The target is a transcriptional repressor from Spirochaetaceae.

Target sequence: MTKKRQLVSDVLARKGTPLNAQQVYEEVEGSLDRATVYRTLKYLEELKHISSFIFDCNERGIERYYCTMDKGHQHYMHCHCCHHFFPVKKCPLGNELEVLEEETGFKVEQHSITLKGICRDCR

Starting minibinder sequence: GNSSLVLDKATYVDGIATITVSYDREAFTFEVENSKEGSEVEIEQEPNTVTIRAEAEDDEDVVFEVRVFDENGKLLAREIFIPPKN

The predicted pose of the binder on its target:
């Protein structure tokens, strides 16, 4: 992995929560310019080293967020009260995708899960 | 994946990129930033669409961020585009 790709990947691993492209740039500002950060994020996603998702926040609009795949596939929960993201430690689908593939013959190449609700501290 | 901002068209002629991006509803303001600092960007806005013109070097990708705002200046959506060259 190139130095540029490692820098961006390390930001996502260190922060531990999803970041939009501007937030990633802010973490490496002074080392990489904005265009390089954006290209790097797209390349890392294309290579499946990171993943992204679209999140609609009424207060912050619709925006793409990027997250690491260091622990494999990750999903997130969003609290609409405090607006923090929380990781889902295990895929909630378990082996259900394999069952679905066996039953339908469809090959699932990708999926995403976004859970919206209220975190423990805000309940 | 699914986004409210979609790249409709990209053409590259004589070192000028012309890019069209659509929003899934009406927008009051589109803002476009060329990620190459100091590069000029010309835009033409319609209710759901922005047309972007900028200098494009033959050997580099063009990277834009498009932002959409409502009448009160609230950010409704933003996305990064790296339009492919054909």
């Amino acid at each position: 992995m190139t130095k540029k790709r490692q820098l961006v990947s390390d930001v996502l691993a260190r922060k531990g929560t999803p970041l939009n492209a501007q937030q990633v740039y802010e973490e490496v500002e002074g080392s990489l310019d904005r265009a390089t950060v954006y290209r790097t994020l797209k390349y890392l996603e294309e290579l499946k080293h990171i993943s992204s998702f679209i999140f609609d926040c009424n207060e912050r609009g619709i925006e793409r967020y990027y997250c690491t795949m260091d622990k494999g596939h990750q999903h997130y929960m969003h609290c609409h009260c405090c607006h923090h993201f929380f990781p889902v430690k295990k895929c909630p689908l378990g082996n259900e995708l394999e069952v679905l593939e066996e039953e339908t013959g469809f090959k699932v190449e990708q999926h995403s899960i976004t859970l919206k609700g209220i975190c423990r501290d805000c309940r | 994946g699914n986004s409210s901002l979609v790249l409709d068209k990209a053409t590259y002629v004589d070192g000028i990129a012309t890019i069209t991006v659509s929003y899934d509803r009406e927008a009051f303001t589109f803002e476009v930033e060329n990620s190459k600092e100091g590069s000029e960007v010309e835009i033409e806005q319609e209710p759901n669409t922005v047309t972007i013109r900028a200098e494009a070097e033959d050997d580099e990708d063009v990277v834009f961020e498009v932002r959409v705002f409502d009448e009160n200046g609230k950010l409704l959506a933003r996305e990064i585009f790296i339009p492919p060259k054909n």

All structures here are computed, so every effect on binding is a prediction rather than a measurement.

## Step 1: Three loop positions

Together, p.Val63Trp, p.Leu75Asp and p.Ile82Asp are predicted to destabilize the complex, so the starting design stays. In that design, binder Val63 rests on target Tyr38, Leu75 grazes target Arg60 and Gly61, and Ile82 lies against target Arg39 and Lys42. The variant cannot be placed reliably. Added bulk or charge may spoil the packing, but no single mutation can be blamed.

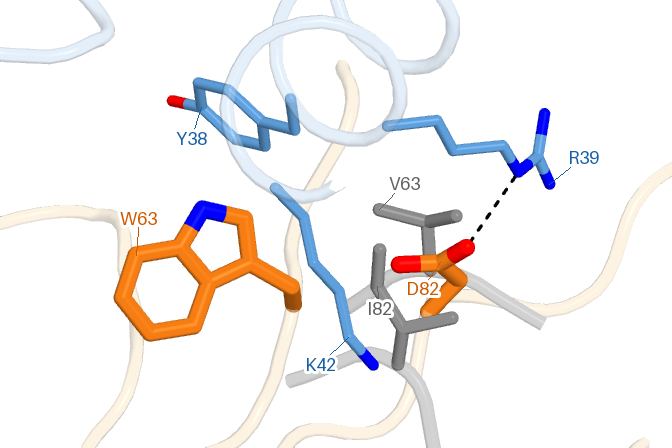
Mutations p.Ile82Asp and p.Val63Trp, with old side chains gray, new ones orange, and target Tyr38, Arg39 and Lys42 blue. Dashes in these pictures mark polar contacts in a single prediction; the description keeps to bonds found in a majority of the models.

## Step 2: Position 77

With p.Ala77Asn, the modelled interaction gets weaker. Binder Ala77 only brushes target Ile62, but its neighbours in strand 7, Leu76 and Arg78, both form backbone hydrogen bonds with that residue. The variant has no dependable pose; a larger side chain may disturb this strand pairing.

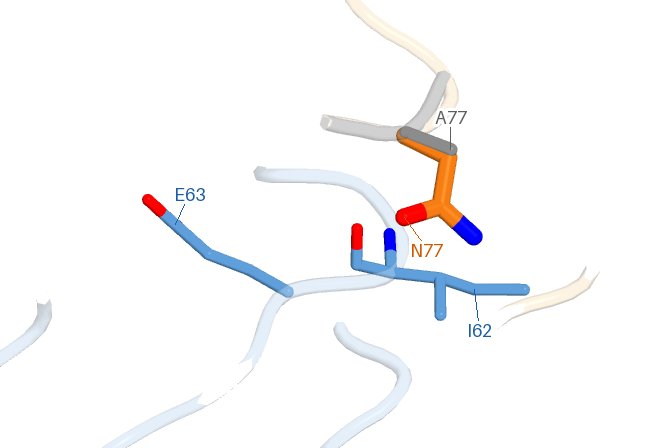
The p.Ala77Asn variant laid onto the earlier pose, beside target Ile62 and Glu63.

## Step 3: Position 4

The mutation p.Ser4Ile is predicted to stabilize the complex and is carried forward. In the binder's N-terminal loop, serine lightly touches target Ile62, while isoleucine reaches target Ile54 as well. The contacts remain glancing, but a hydrophobic side chain plausibly suits this nonpolar patch better than a hydroxyl does.

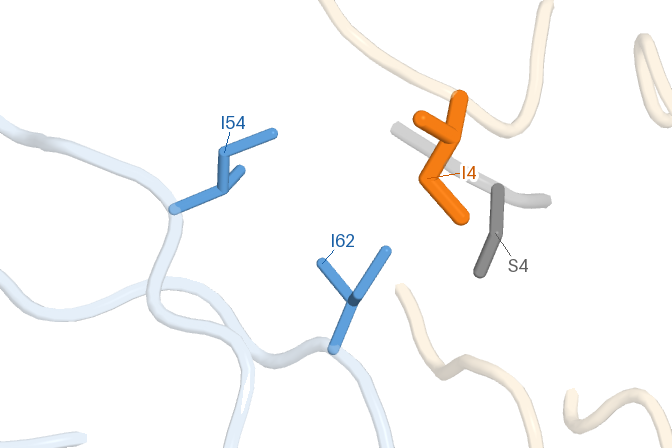
Mutation p.Ser4Ile with target Ile54 and Ile62.

## Step 4: Position 76

After p.Leu76Phe, the modelled interaction is much weaker than in the best design so far. Binder Leu76, in strand 7, pairs its backbone with target Ile62, and the variant finds no convincing pose. Phenylalanine offers the same backbone groups, so I suspect its rigid ring does not fit beside the paired strands.

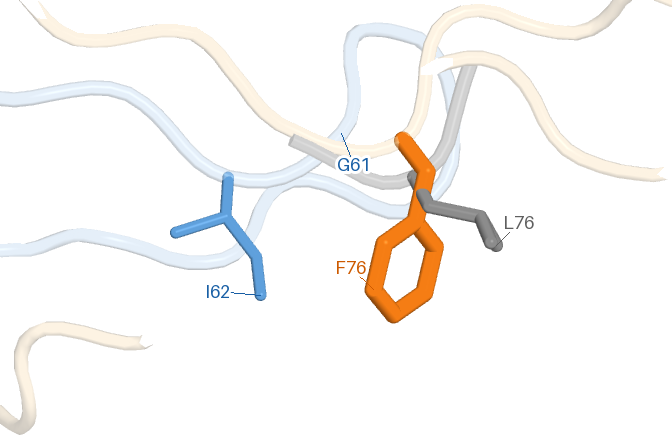
Mutation p.Leu76Phe with target Gly61 and Ile62.

## Step 5: Position 79

A large predicted destabilization follows p.Glu79Gln. From strand 7, binder Glu79 lies against target Arg64 and forms a salt bridge with it; with glutamine, the binding mode becomes uncertain. Because the amide keeps nearly the same size and shape, the negative charge is probably what matters.

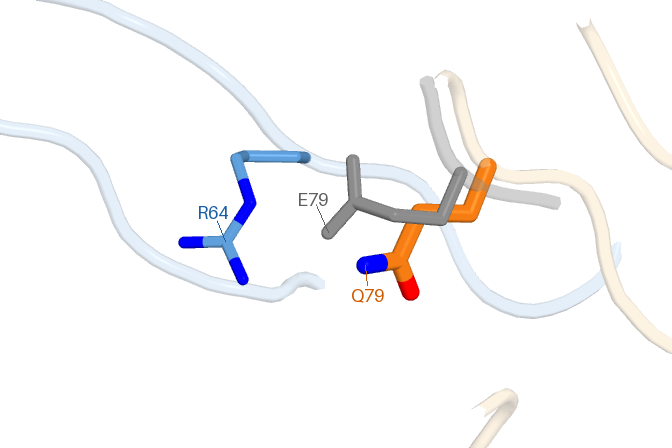
Mutation p.Glu79Gln with target Arg64.

## Step 6: Position 36

With p.Lys36Gln, the modelled interaction gets stronger, and the mutation joins p.Ser4Ile in the best design so far. The lysine in this binder loop has no lasting partner, whereas glutamine hydrogen-bonds to target Arg39. Removing a positive charge near the target's basic helix, which carries Arg34, Arg39 and Lys42, may help too.

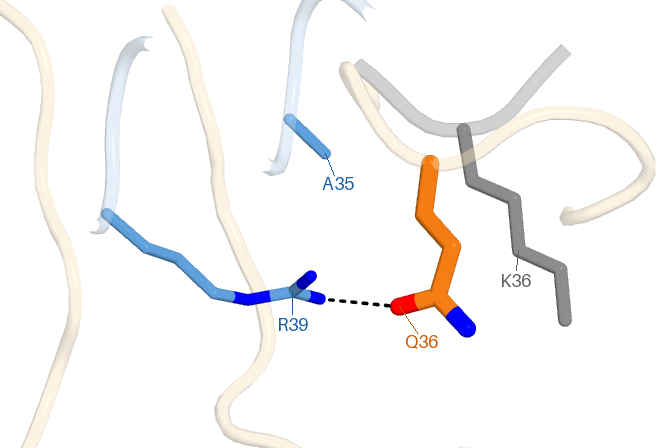
Mutation p.Lys36Gln with target Ala35 and Arg39.

## Step 7: Position 39

Introducing p.Ser39Lys is predicted to stabilize the complex, so it is kept. Neither serine nor lysine at this binder loop position makes steady contact with the target, and the contacts do not explain the gain.

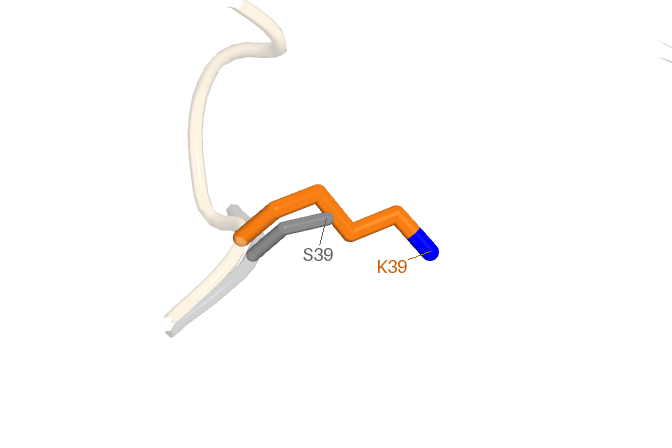
Mutation p.Ser39Lys, with no target residue close enough to draw.

## Step 8: Position 80

The mutation p.Ile80Tyr weakens the modelled interaction. Binder Ile80, in strand 7, sits against target Tyr38 and Lys42. Tyrosine instead contacts target Ala21 and Tyr38, hydrogen-bonding to the latter, while binder Glu60 loses its packing against target Arg39. The larger ring may shift the binder along the helix, costing more than the new hydrogen bond returns.

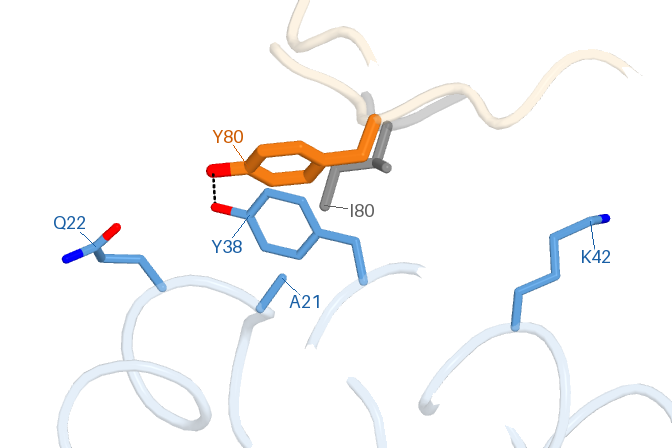
Mutation p.Ile80Tyr with target Ala21, Gln22, Tyr38 and Lys42.

## Step 9: Position 35

The complex is predicted to be far less stable with p.Ser35Lys. Binder Ser35 tucks its loop against target Ala35 and Tyr38, and the lysine variant has no trustworthy pose. A long, positive side chain is probably a poor match so close to target Arg34.

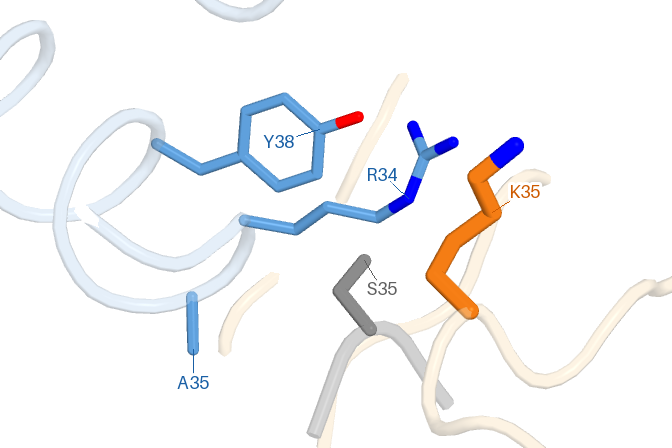
Mutation p.Ser35Lys with target Arg34, Ala35 and Tyr38.

## Step 10: Position 68

With p.Val68Ser, the modelled interaction gets weaker. Neither residue, in binder strand 6, steadily touches the target. Yet binder Ser35 comes away from target Ala35 and Tyr38, and binder Arg78 approaches the like-charged target Arg60. Valine favors strands more than serine does, so the effect may pass through the binder's fold.

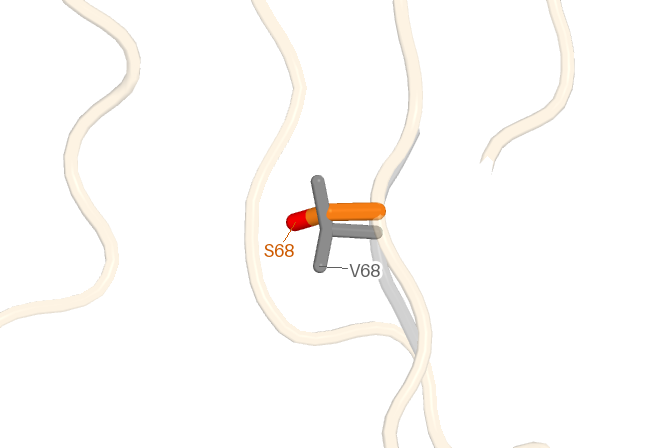
Mutation p.Val68Ser, with no target residue near enough to show.

## Step 11: Positions 19, 24 and 75

Combined, p.Ile19Leu, p.Asp24Ile and p.Leu75Ile are predicted to stabilize the complex, and all three are carried forward. Binder positions 19, in strand 2, and 24, in a loop, have no steady target contact before or after. Loop residue Ile75 leans on target Arg60, as leucine did.

Nearby, binder Arg78 gives up its salt bridge with target Glu63 and hydrogen-bonds to the backbone of target Arg60, despite nearing its positive charge. That rearrangement may contribute, but the gain cannot be assigned to one mutation.

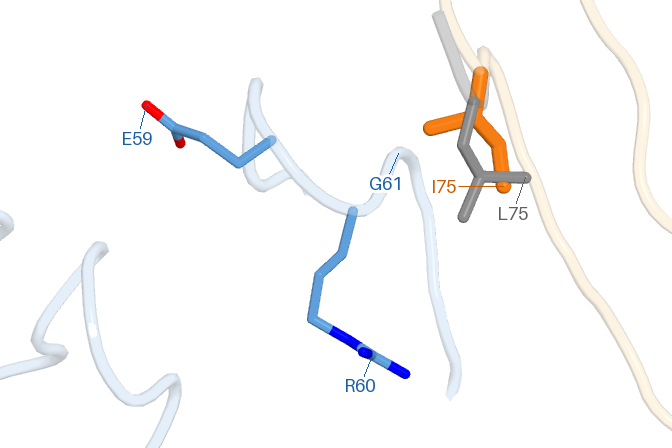
Mutation p.Leu75Ile with target Glu59, Arg60 and Gly61.

## Step 12: Positions 21, 52 and 82

The set p.Val21Ala, p.Ile52Gly and p.Ile82Val weakens the modelled interaction. Binder Ile82 now lies against target Tyr38, Arg39 and Lys42, and its backbone hydrogen-bonds to that lysine; valine loses the lysine altogether. Target Arg39 exchanges binder Glu60 for bonds with binder Asp61 and Pro83, and binder Ser35 leaves target Tyr38.

The other two mutations, in strands 2 and 5, lie off the interface but could loosen the fold by removing hydrophobic bulk. These effects cannot be separated.

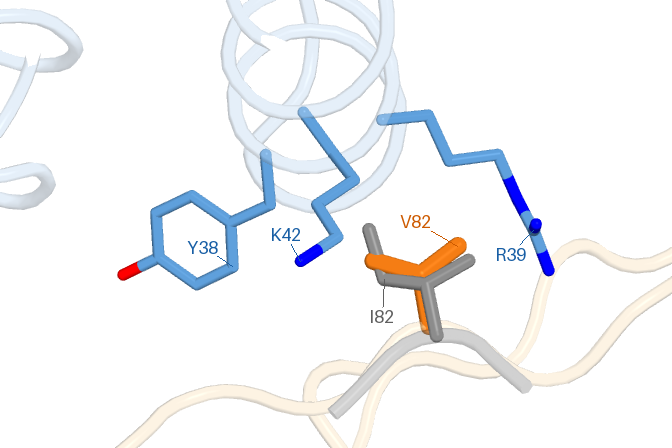
Mutation p.Ile82Val with target Tyr38, Arg39 and Lys42.

## Step 13: Position 35 again

Repeated on the updated best design so far, p.Ser35Lys is again predicted to destabilize the complex. This time there is a pose to inspect: lysine keeps serine's contact with target Tyr38 but brings its charge close to target Arg34. Repulsion would fit both results.

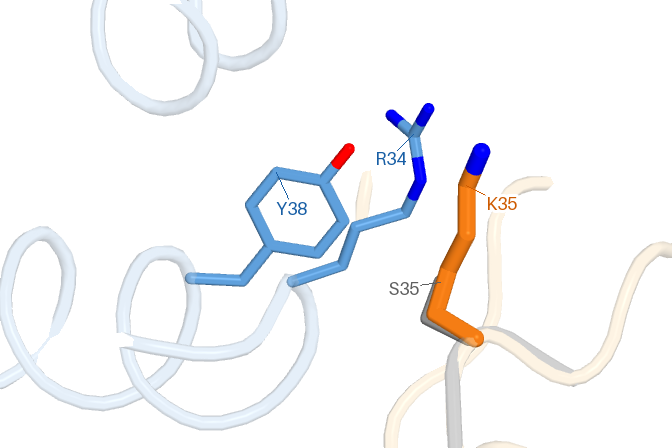
Mutation p.Ser35Lys with target Arg34 and Tyr38.

## Step 14: Position 2

The modelled interaction gets weaker with p.Asn2Val. In the binder's N-terminal loop, asparagine skims target Ile54 and Arg64, while valine's backbone hydrogen-bonds to that arginine. Elsewhere, binder Ser35 loses target Tyr38, and binder Glu60 loses its packing and salt bridge with target Arg39. The losses at the helix seem to outweigh the new bond.

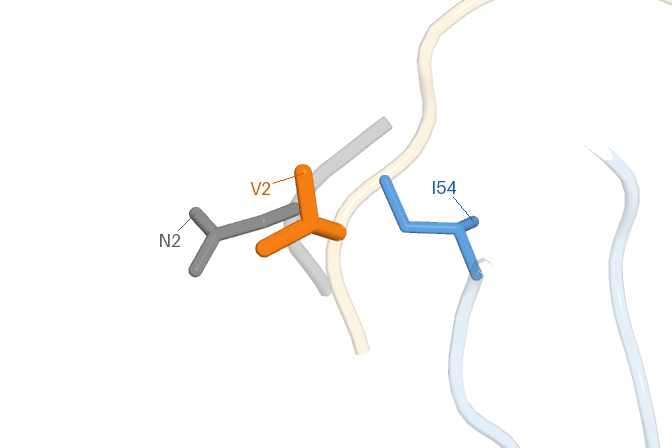
Mutation p.Asn2Val with target Ile54.

## Step 15: Position 77 again

The mutation p.Ala77Leu is predicted to destabilize the complex severely. Where alanine only grazes target Gly61 and Ile62, leucine packs against the latter. However, binder Ser35, Glu60 and Glu79 lose their packing with target Tyr38, Arg39 and Arg64, respectively. Taken with the asparagine result, this suggests that a larger side chain here, polar or not, pushes the binder out of position.

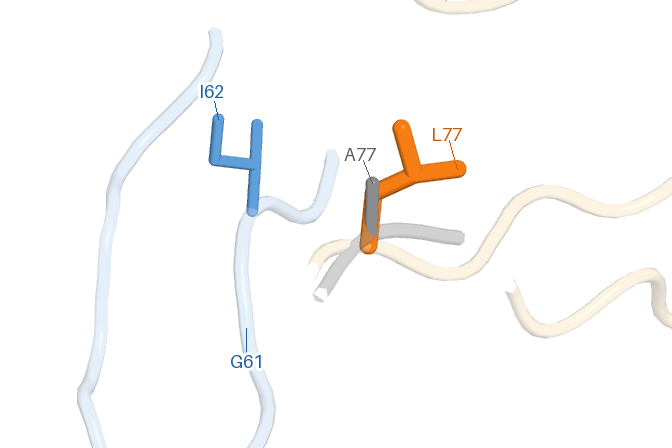
Mutation p.Ala77Leu with target Gly61 and Ile62.

## Step 16: Positions 36, 79 and 82

With p.Gln36Arg, p.Glu79Lys and p.Ile82Leu, the modelled interaction gets much weaker, and no reliable pose emerges. Binder Gln36 lightly touches target Ala35 and Arg39, and binder Glu79 pairs with target Arg64, so both new positive charges would face arginines. Leucine also reshapes the side chain that meets the target helix. The charge reversal is a likely contributor, given step 5, but it is not isolated here.

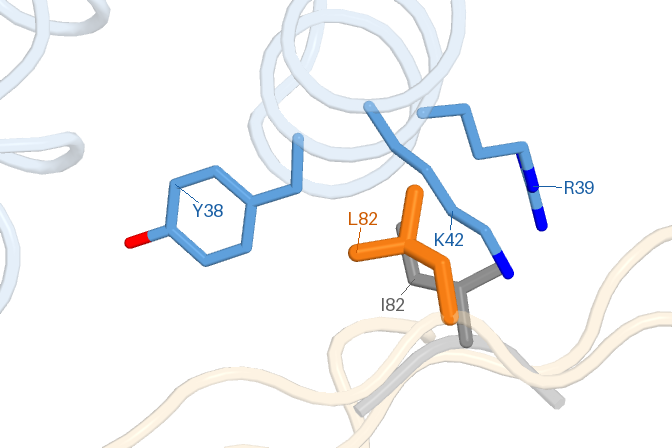
Mutation p.Ile82Leu, with the variant laid onto the earlier pose, beside target Tyr38, Arg39 and Lys42.

## Step 17: Position 79 again

On its own, p.Glu79Arg is predicted to destabilize the complex greatly. It replaces the salt-bridge partner of target Arg64 with another arginine, and the binder can no longer be placed with confidence. Every variant lacking this glutamate has fared badly, which points to a need for negative charge.

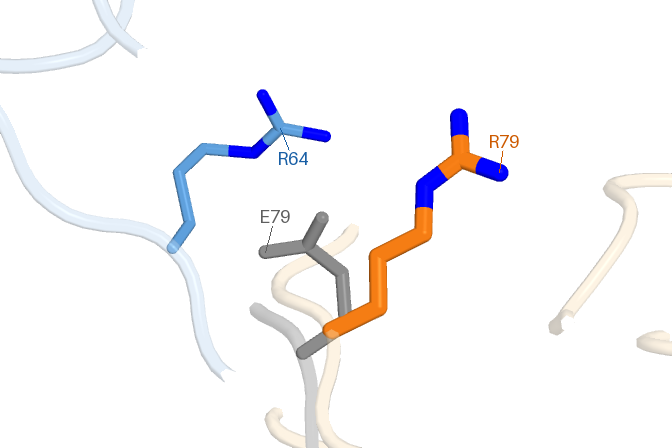
The p.Glu79Arg variant laid onto the earlier pose, beside target Arg64.

## Step 18: Position 74

A much weaker modelled interaction follows p.Lys74Arg. In the binder loop before strand 7, lysine hydrogen-bonds to target Asn58, and arginine bonds to that residue's backbone. Binder Ser3 gains a hydrogen bond to target Arg64, but binder Ser35 and Glu60 let go of target Tyr38 and Arg39. Charge is conserved, so the bulkier guanidinium group may be tilting the binder away from the helix.

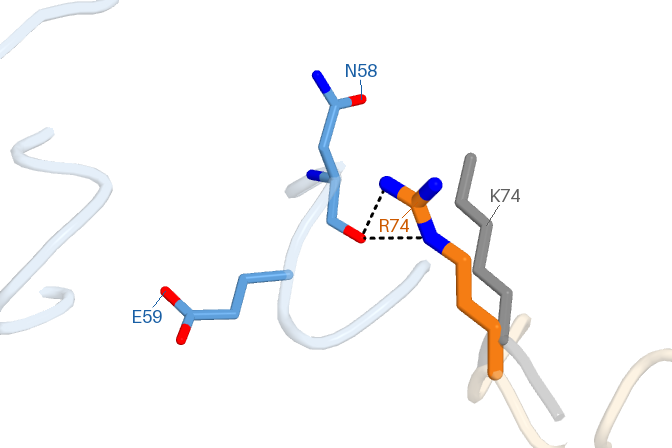
Mutation p.Lys74Arg with target Asn58 and Glu59.

## Step 19: Position 53

The mutation p.Arg53Thr leaves the modelled interaction essentially unchanged and is not kept. Neither side chain, in binder strand 5, has a steady target partner. Binder Gln36 regains its hydrogen bond to target Arg39, without evident benefit.

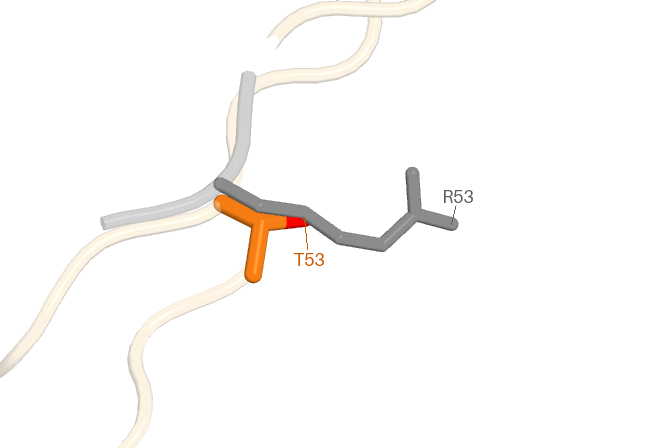
Mutation p.Arg53Thr, with no target residue close enough to draw.

## The resulting design

The best design overall comes from step 11, and its modelled interaction is much stronger than the starting one, with a confidently predicted interface. It carries p.Ser4Ile, p.Ile19Leu, p.Asp24Ile, p.Lys36Gln, p.Ser39Lys and p.Leu75Ile.

Final sequence: GNSILVLDKATYVDGIATLTVSYIREAFTFEVENSQEGKEVEIEQEPNTVTIRAEAEDDEDVVFEVRVFDENGKILAREIFIPPKN

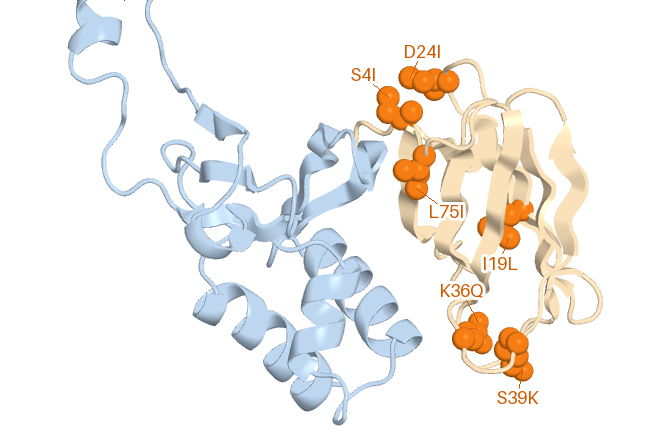
The final complex, with the target pale blue, the binder pale orange, and side chains that differ from the start as orange spheres.

The predictions favor a binder that holds the target's strand and basic helix at once. Along the strand, binder Leu76 and Arg78 pair their backbones with target Ile62, with a small Ala77 between them and a negative Glu79 facing target Arg64. Around this pairing, hydrophobic binder Ile4 and Ile75 cover target Ile62 and Arg60, and binder Lys74 reaches target Asn58.

At the helix, the models favor aliphatic binder Val63, Ile80 and Ile82 around target Tyr38, a small Ser35 and a neutral Gln36 in the adjoining binder loop, and acidic binder Glu60 and Asp61 toward target Arg39 and Tyr43. They disfavor positive charge at binder positions 35, 36 and 79, extra bulk at 74, 76, 77 and 80, and probably the loss of hydrophobic residues from the supporting strands. A new local contact tends not to pay when it costs the binder its hold on target Tyr38 or Arg39.